The target was a bacterial DUF6389 family protein.

Target sequence: MDKLISVESYQKELLAILRAHSEQALITLQALDTVLPEKTSAIQIGIHPNQEQDGTFTVMIHLDGPDLYVLNKAIEAYRTLFDVQYGEEGELEPEVPLFNSFNPPFEVNDVIVDTCFLWLEELWKSYGGTKSNIPAEVFGEDGYGSEEFKALTP

Starting minibinder sequence: MKTREELEKEFMEKVAMQDELLKKLKKVKKENAAELIKEFEKIYPQMDDIKHQLYEISGEDETLRMLKRMVMGHDAQFDKIVRIIFR

Computed backbone of the complex, before any changes:
């Protein structure tokens, strides 16, 4: 009787939720630029879904350069651009599209990563890049998604 | 003088140590977390040293990029767990 949620419907709904958070993500990027260490050689935005493919994930900024731990500690307050986690009552926050995680209808983590690539490309164009024009790219953890990585152009 | 193969093996041993610490951190109570967090954090400079030595041998190649991505995955997991422990 009922159809499983399609990849297209899941992606459309997730992208709409990501876009509703674009303003806050942009504020975070602008704040990060004010504390960006001089020795930073690249910015890599990682999409980190849960290995259980339960729909939770984090979009996190990673700085490349010498002494990676020191560099990324400097931006600790501004590293997270978007986060989907369980709330206190076990619901997903923010409220993203649901699916049967016991028998998922598609490769959820690949779709999450691909959707985030679309969102981050448009977000980065709105942001305009860092003041020093540090190169930026996006990648999915563990090779999730259709592309290994993608350069972000302002 | 260490070979590229020896350095990669040492790096993977550090990754495995962080994997075990992440498992322990997922089960630890707030009052017992500090020592595990310090143990986890002490591994990062050791991995950075290995990456520097690999860079001196081969420059920025596909292997070094992959190793950096593994660190980034651990960094994301660690950040999430620490935020949960101390929320």
């Amino acid at each position: 009787m009922d159809k499983l949620i399609s990849v297209e419907s899941y992606q459309k709904e997730l992208l709409a939720i990501l876009r509703a958070h674009s303003e806050q993500a942009l504020i975070t990027l602008q704040a990060l630029d004010t504390v960006l260490p001089e020795k930073t050689s690249a910015i890599q935005i990682g999409i980190h879904p849960n290995q259980e493919q339960d729909g939770t994930f984090t979009v996190m900024i990673h700085l490349d350069g010498p002494d990676l731990y020191v560099l990324n500690k400097a931006i600790e307050a501004y590293r997270t651009l978007f986060d989907v986690q369980y709330g206190e009552e076990g619901e997903l926050e923010p409220e993203v599209p649901l699916f049967n995680s016991f028998n998922p209808p598609f490769e959820v983590n690949d779709v999450i990563v691909d959707t985030c690539f679309l969102w981050l490309e448009e977000l980065w164009k709105s942001y305009g890049g860092t003041k020093s024009n540090i190169p930026a790219e996006v990648f999915g953890e563990d090779g999730y998604g259709s592309e290994e990585f993608k350069a972000l152009t302002p | 003088m260490k070979t590229r193969e020896e350095l990669e093996k040492e790096f993977m041993e550090k990754v495995a140590m962080q994997d075990e610490l992440l498992k322990k951190l997922k089960k630890v109570k707030k009052e017992n977390a500090a020592e595990l967090i310090k143990e986890f954090e002490k591994i990062y400079p050791q991995m950075d040293d290995i990456k520097h030595q690999l860079y001196e041998i081969s420059g920025e190649d596909e292997t070094l990029r992959m190793l950096k991505r593994m660190v980034m995955g651990h960094d994301a997991q660690f950040d999430k767990i620490v935020r949960i422990i101390f929320r």

All structures and binding effects described here were predicted by computation, and none was measured.

In the first trial, the binder carried R65->N + M72->V, and the complex was predicted to be far less stable than that of the parent sequence, the best design so far. Binder R65 had formed a salt bridge with target E137, which the short, neutral asparagine did not replace. Valine still packed against target H62 and F139 but lacked methionine's reach to target Q44. Either loss could have mattered, and the pair was dropped.

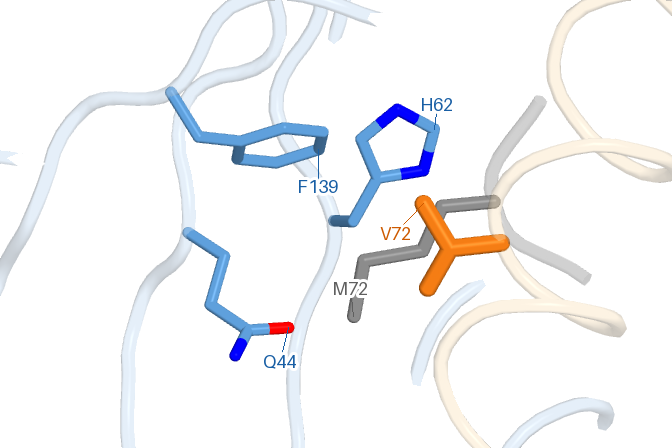
M72->V beside target Q44, H62 and F139, with the old side chain in gray, the new one in orange and target residues in blue. In every panel, a dashed line is a polar contact in that particular model; a bond that most other predictions lack is treated as absent in the text.

Y44->F + G73->A was expected to improve binding, and became the parent sequence. In the binder's second helix, phenylalanine packed on target Y69 as tyrosine had. In its third, alanine rested against target E141, which glycine had only grazed. Binder P45 also met target Y69, and binder H52 engaged target P66. Alanine may have steadied its helix, but neither swap was tested alone.

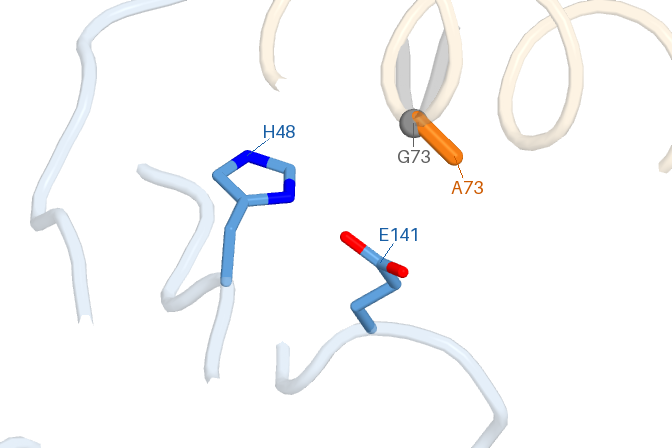
G73->A with target H48 and E141.

With H52->N + A76->L, the binder was predicted to attach less firmly, and the pair was discarded. Asparagine kept histidine's hydrogen bond to the backbone of target P66, but lost the packing there and a hydrogen bond to target D67. Leucine extended alanine's contact with target H48 to T58 and M60, while binder D79 lost target M60, possibly through crowding.

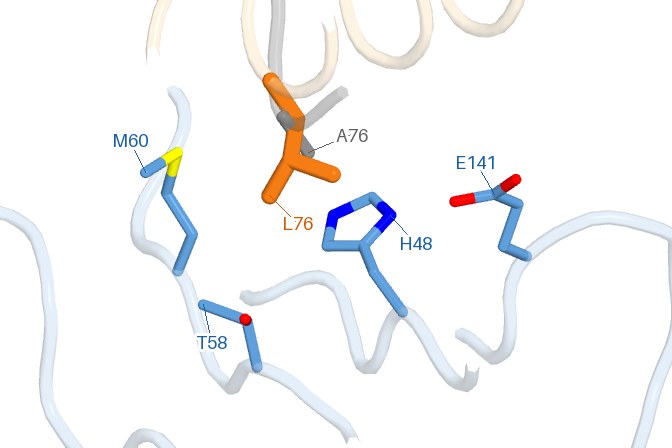
A76->L with target H48, T58, M60 and E141.

Applied to this binder, D48->E + A76->M was predicted to be detrimental and was not kept. The longer glutamate shifted a backbone hydrogen bond from target Y69 to D67, stayed near that residue's negative charge and stopped packing on target L68. Methionine reached beyond target H48 to M60, but binder H52 lost its hold on target P66.

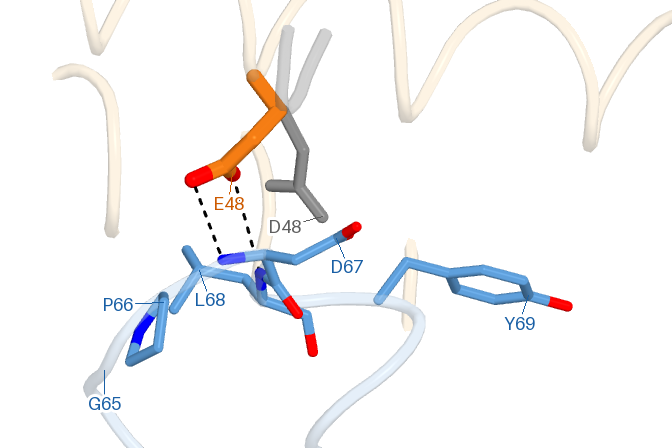
D48->E with target residues G65 through Y69.

E41->R + M72->I was likely a large setback for predicted binding, so the parent sequence stood. Binder E41 had hydrogen-bonded to target Y69 and formed a salt bridge with target K73. Arginine, sharing the lysine's charge, made only faint contact with the target. Isoleucine, branched near the backbone like valine, also kept target H62 and F139 but missed Q44.

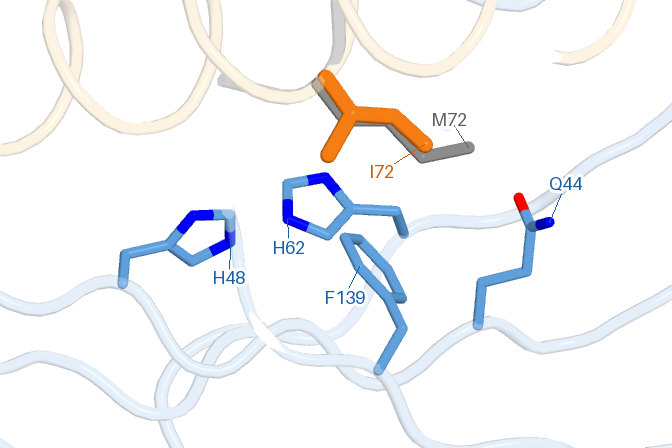
M72->I with target Q44, H48, H62 and F139.

Carrying F44->Y + A76->G, the modelled complex appeared far less stable, and the pair was rejected. The restored tyrosine still packed on target Y69, whereas glycine gave up most of alanine's contact with target H48. The salt bridge from binder E41 to target K73 also disappeared. Glycine may have loosened the helix, although the reversal at binder position 44 could also have contributed.

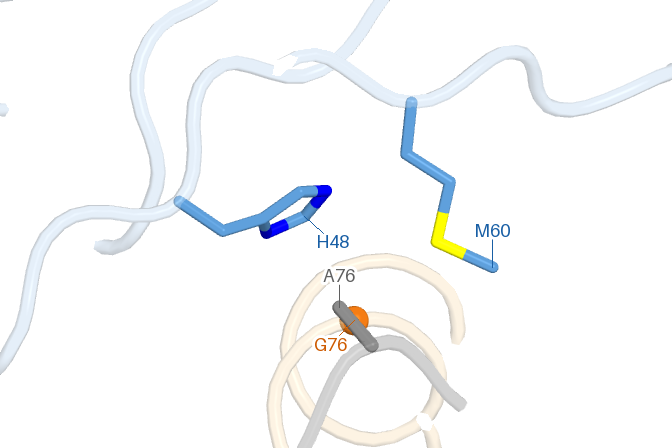
A76->G with target H48 and M60.

H52->W + R69->V was expected to weaken binding greatly and was set aside. Tryptophan packed on target P66 without histidine's hydrogen bonds. Binder R69 had combined a salt bridge to target E137, a hydrogen bond to target Q44 and packing on target F139. Valine offered only packing, on target F139 and F149, apparently a poor exchange for the polar contacts.

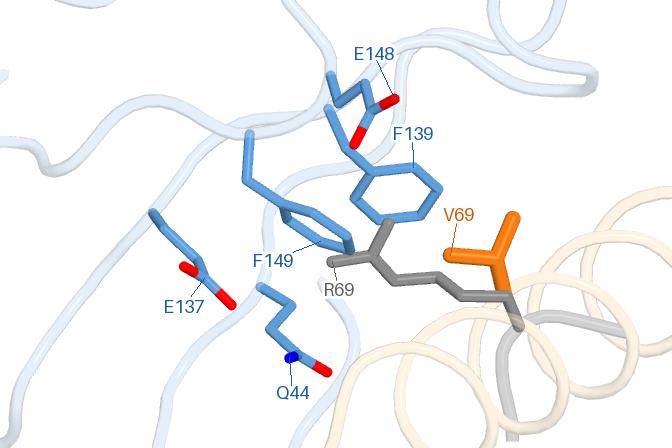
R69->V with target Q44, E137, F139, E148 and F149.

With M72->K + A76->Q, the binder was predicted to attach far less firmly, and neither swap was retained. Lysine preserved methionine's packing and added a hydrogen bond to target Q44, while glutamine added a hydrogen bond to target T58 and packing on M60. These gains did not explain the outcome. A partly buried charge or crowding may have been responsible, as binder P45, D48 and H52 all lost contacts.

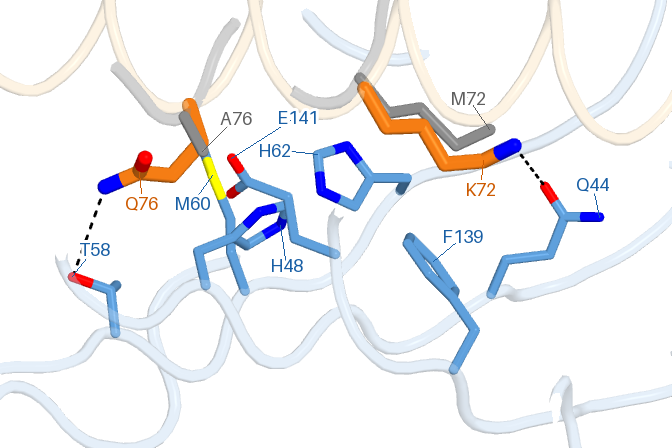
M72->K + A76->Q with target Q44, H48, T58, M60, H62 and F139.

K51->A + K68->A was predicted to be highly detrimental to binding and was dropped. Both binder lysines had packed on target L68, and binder K68 had also formed a salt bridge with target D64. The alanines made almost no contact, suggesting that this patch needed the reach or charge of at least one lysine.

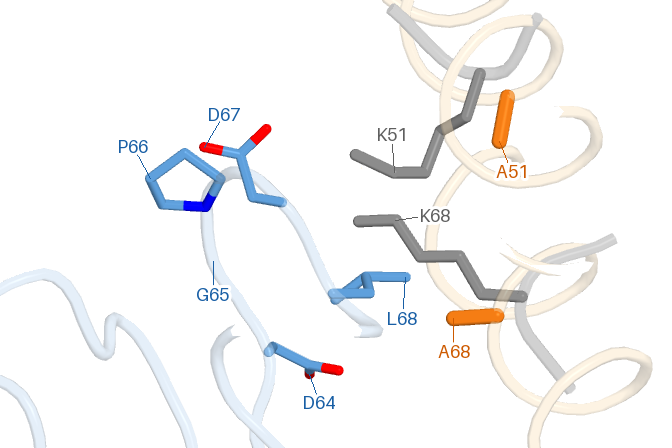
K51->A + K68->A with target residues D64 through L68.

K68->R + R69->M was likely a major step back in the predictions, leaving the parent sequence unchanged. The new arginine kept the salt bridge to target D64 but not lysine's packing on target D64 and L68. Methionine retained target F139 while losing the polar contacts to target Q44 and E137, again suggesting that packing alone was insufficient at binder position 69.

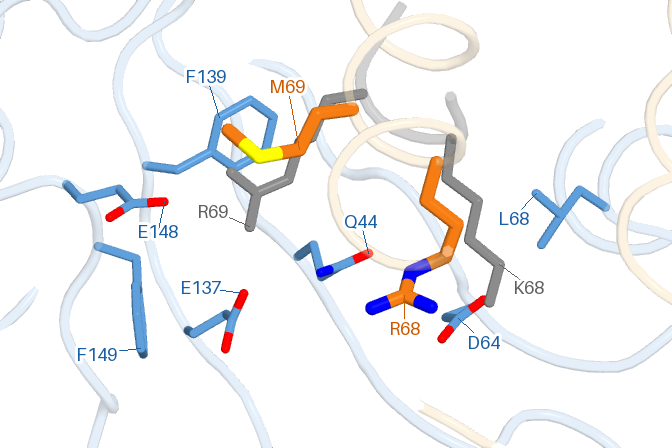
K68->R + R69->M with target Q44, D64, L68, E137 and F139.

Carrying P45->I + M72->Q, the modelled complex appeared more stable, and this design became the parent sequence. Isoleucine packed on target Y69 as proline had, and probably suited the helix better. Glutamine kept target H62 and F139 and hydrogen-bonded to target Q44, as lysine had, but without a charge. Binder F44 gained target L68, although binder E41 lost its salt bridge to target K73. The swaps' contributions were not separated.

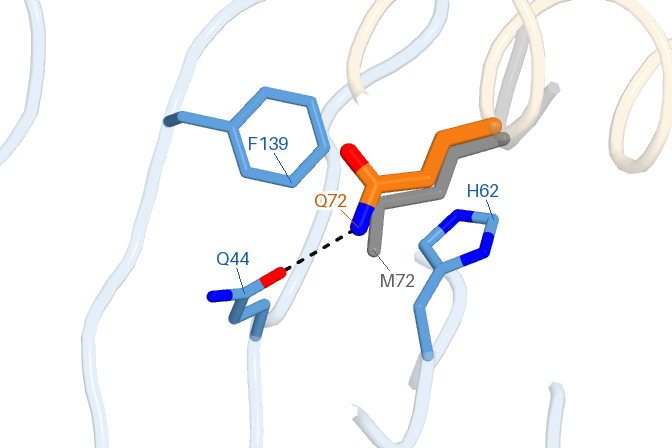
M72->Q with target Q44, H62 and F139.

R69->D + D79->S was expected to weaken binding severely and was discarded. In the parent sequence, binder R69 paired with target E137 and binder D79 packed on target M60. The variant could not be placed reliably on the target, so its contacts were unknown. Repulsion between the new aspartate and target E137 was a plausible cause.

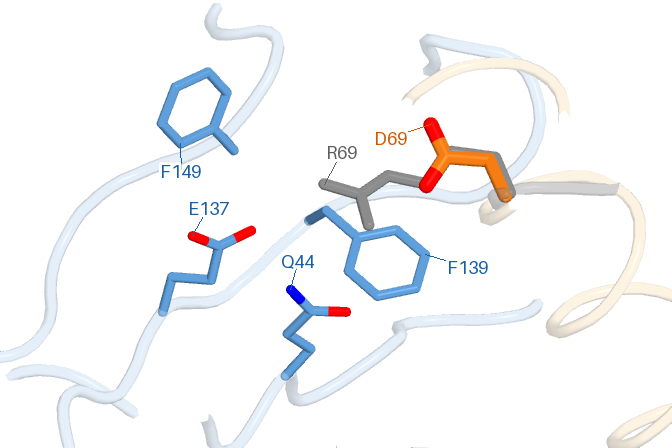
R69->D, laid onto the earlier design's pose, with target Q44, E137, F139 and F149.

With F44->L + D48->A, the binder was predicted to attach about as firmly, so the parent sequence was retained. Leucine kept target Y69 but lost L68. Alanine still packed on target L68, giving up a hydrogen bond to its backbone but removing a negative charge near target D67. Binder E41 and K51 gained salt bridges to target K73 and D64, respectively, so gains and losses may have cancelled.

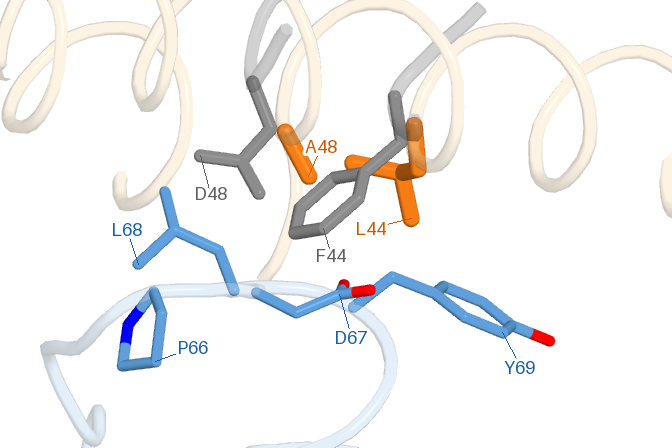
F44->L + D48->A with target P66, D67, L68 and Y69.

Applied to this binder, R69->N + D75->E was predicted to be unfavorable and was not adopted. Glutamate preserved aspartate's salt bridge to target R79 and added a hydrogen bond to target H62. Asparagine, however, lost the salt bridge to target E137 and only brushed target F139, which probably outweighed that gain.

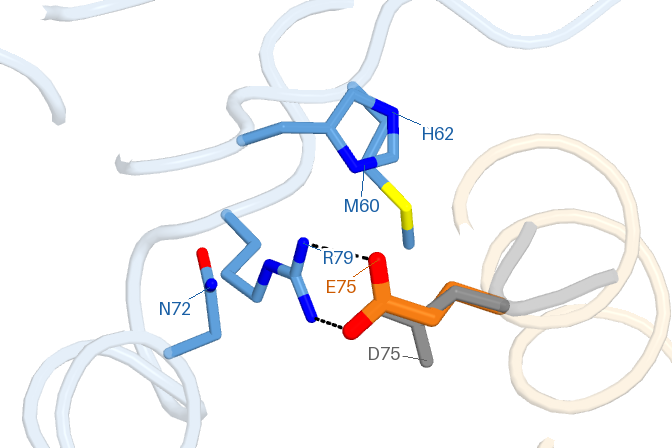
D75->E with target M60, H62, N72 and R79.

E41->W + H52->L was likely a setback for predicted binding and was rejected. Binder E41 had packed on target Y69 and binder H52 had engaged target P66, but neither hydrophobic replacement made a lasting contact. The binder shifted, drawing its F44 and I45 off target Y69 and bringing its M12 against target Q51, E141 and D142.

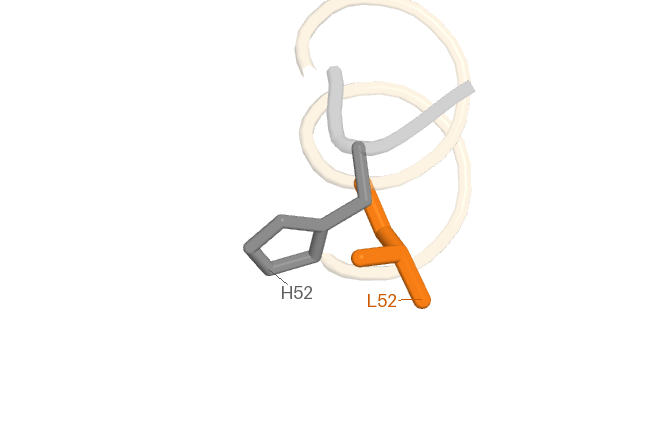
H52->L, with the old binder laid onto the new pose and no target residue near enough to draw.

Carrying F44->I + R69->I, the modelled complex appeared much less stable, and the pair was dropped. At binder position 44, isoleucine held target Y69 but not L68, as leucine had in a roughly neutral trial. Suspicion therefore fell mainly on binder position 69, where isoleucine lost both target E137 and F139.

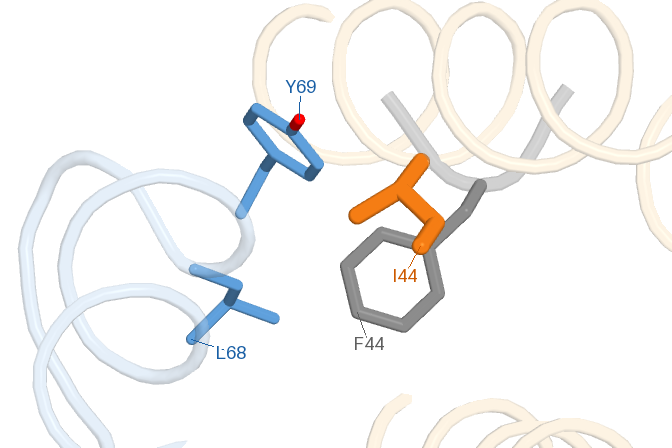
F44->I with target L68 and Y69.

I45->F + R87->K was expected to weaken binding and was not carried forward. Phenylalanine extended the packing from target Y69 to V70, while binder F44 lost target L68. The binder's terminal arginine had only skimmed target Y86, and lysine made no stable contact. With binder E41 also regaining its polar contacts, the interface offered no clear explanation.

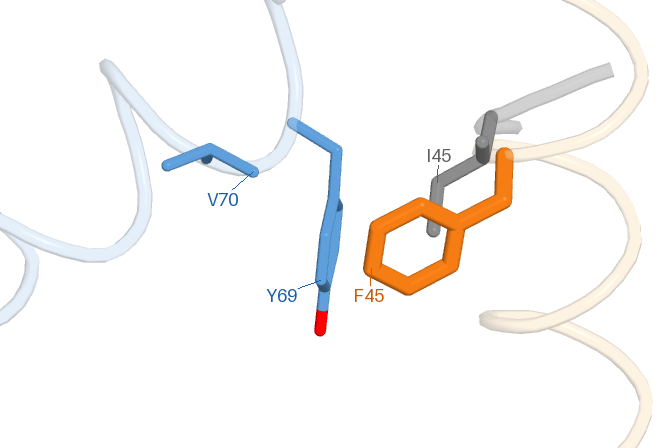
I45->F with target Y69 and V70.

With A76->L + D79->N, the binder was predicted to attach far less firmly, and the parent sequence stood. Leucine again spread across target H48, T58 and M60, and asparagine kept target M60 while hydrogen-bonding to target E76. However, binder R83 lost its salt bridge to target D83, and binder F44 and I45 lost packing. The bulkier leucine may have disturbed how the helices sat.

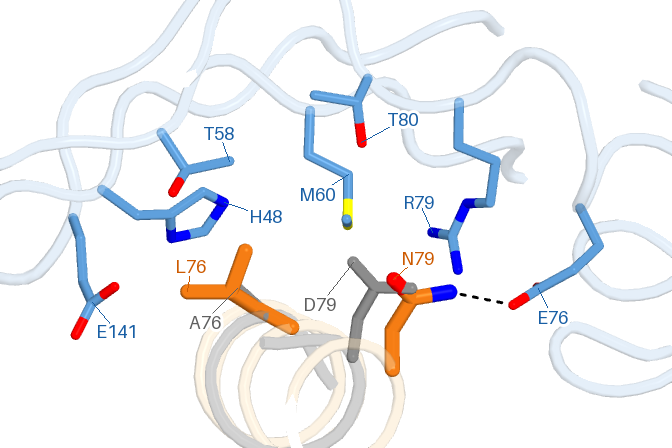
A76->L + D79->N with target H48, T58, M60, E76 and R79.

The best design overall carried Y44->F + G73->A and P45->I + M72->Q. It was predicted to bind far better than the starting design, with a confidently modelled interface.

Final sequence: MKTREELEKEFMEKVAMQDELLKKLKKVKKENAAELIKEFEKIFIQMDDIKHQLYEISGEDETLRMLKRMVQAHDAQFDKIVRIIFR

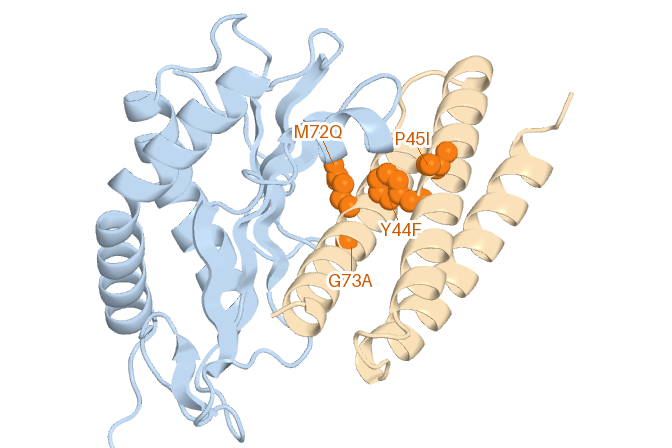
The final complex, with the target in pale blue, the binder in pale orange and side chains that differ from the start as orange spheres.

Because swaps came in pairs, preferences at single positions remained inferences. On the binder's second helix, the predictions favored hydrophobic F44 and I45 against target Y69, with binder E41 alongside and binder H52 hydrogen-bonding to the backbone of target P66. Binder L44 and A48 were tolerated together.

On the binder's third helix, they favored long, positive side chains at 65, 68 and 69, facing target E148, D64 and E137, respectively. Binder D75 and R83 paired with target R79 and D83. Binder position 72 did best with neutral, polar glutamine reaching target Q44 while packing on H62 and F139, and positions 73 and 76 with small alanines against target E141 and H48.

The predictions argued against replacing binder R69 or H52, placing valine, isoleucine or lysine at binder position 72, and making binder A76 larger or smaller. Added contacts often accompanied weaker predicted binding, particularly when existing ones were lost elsewhere.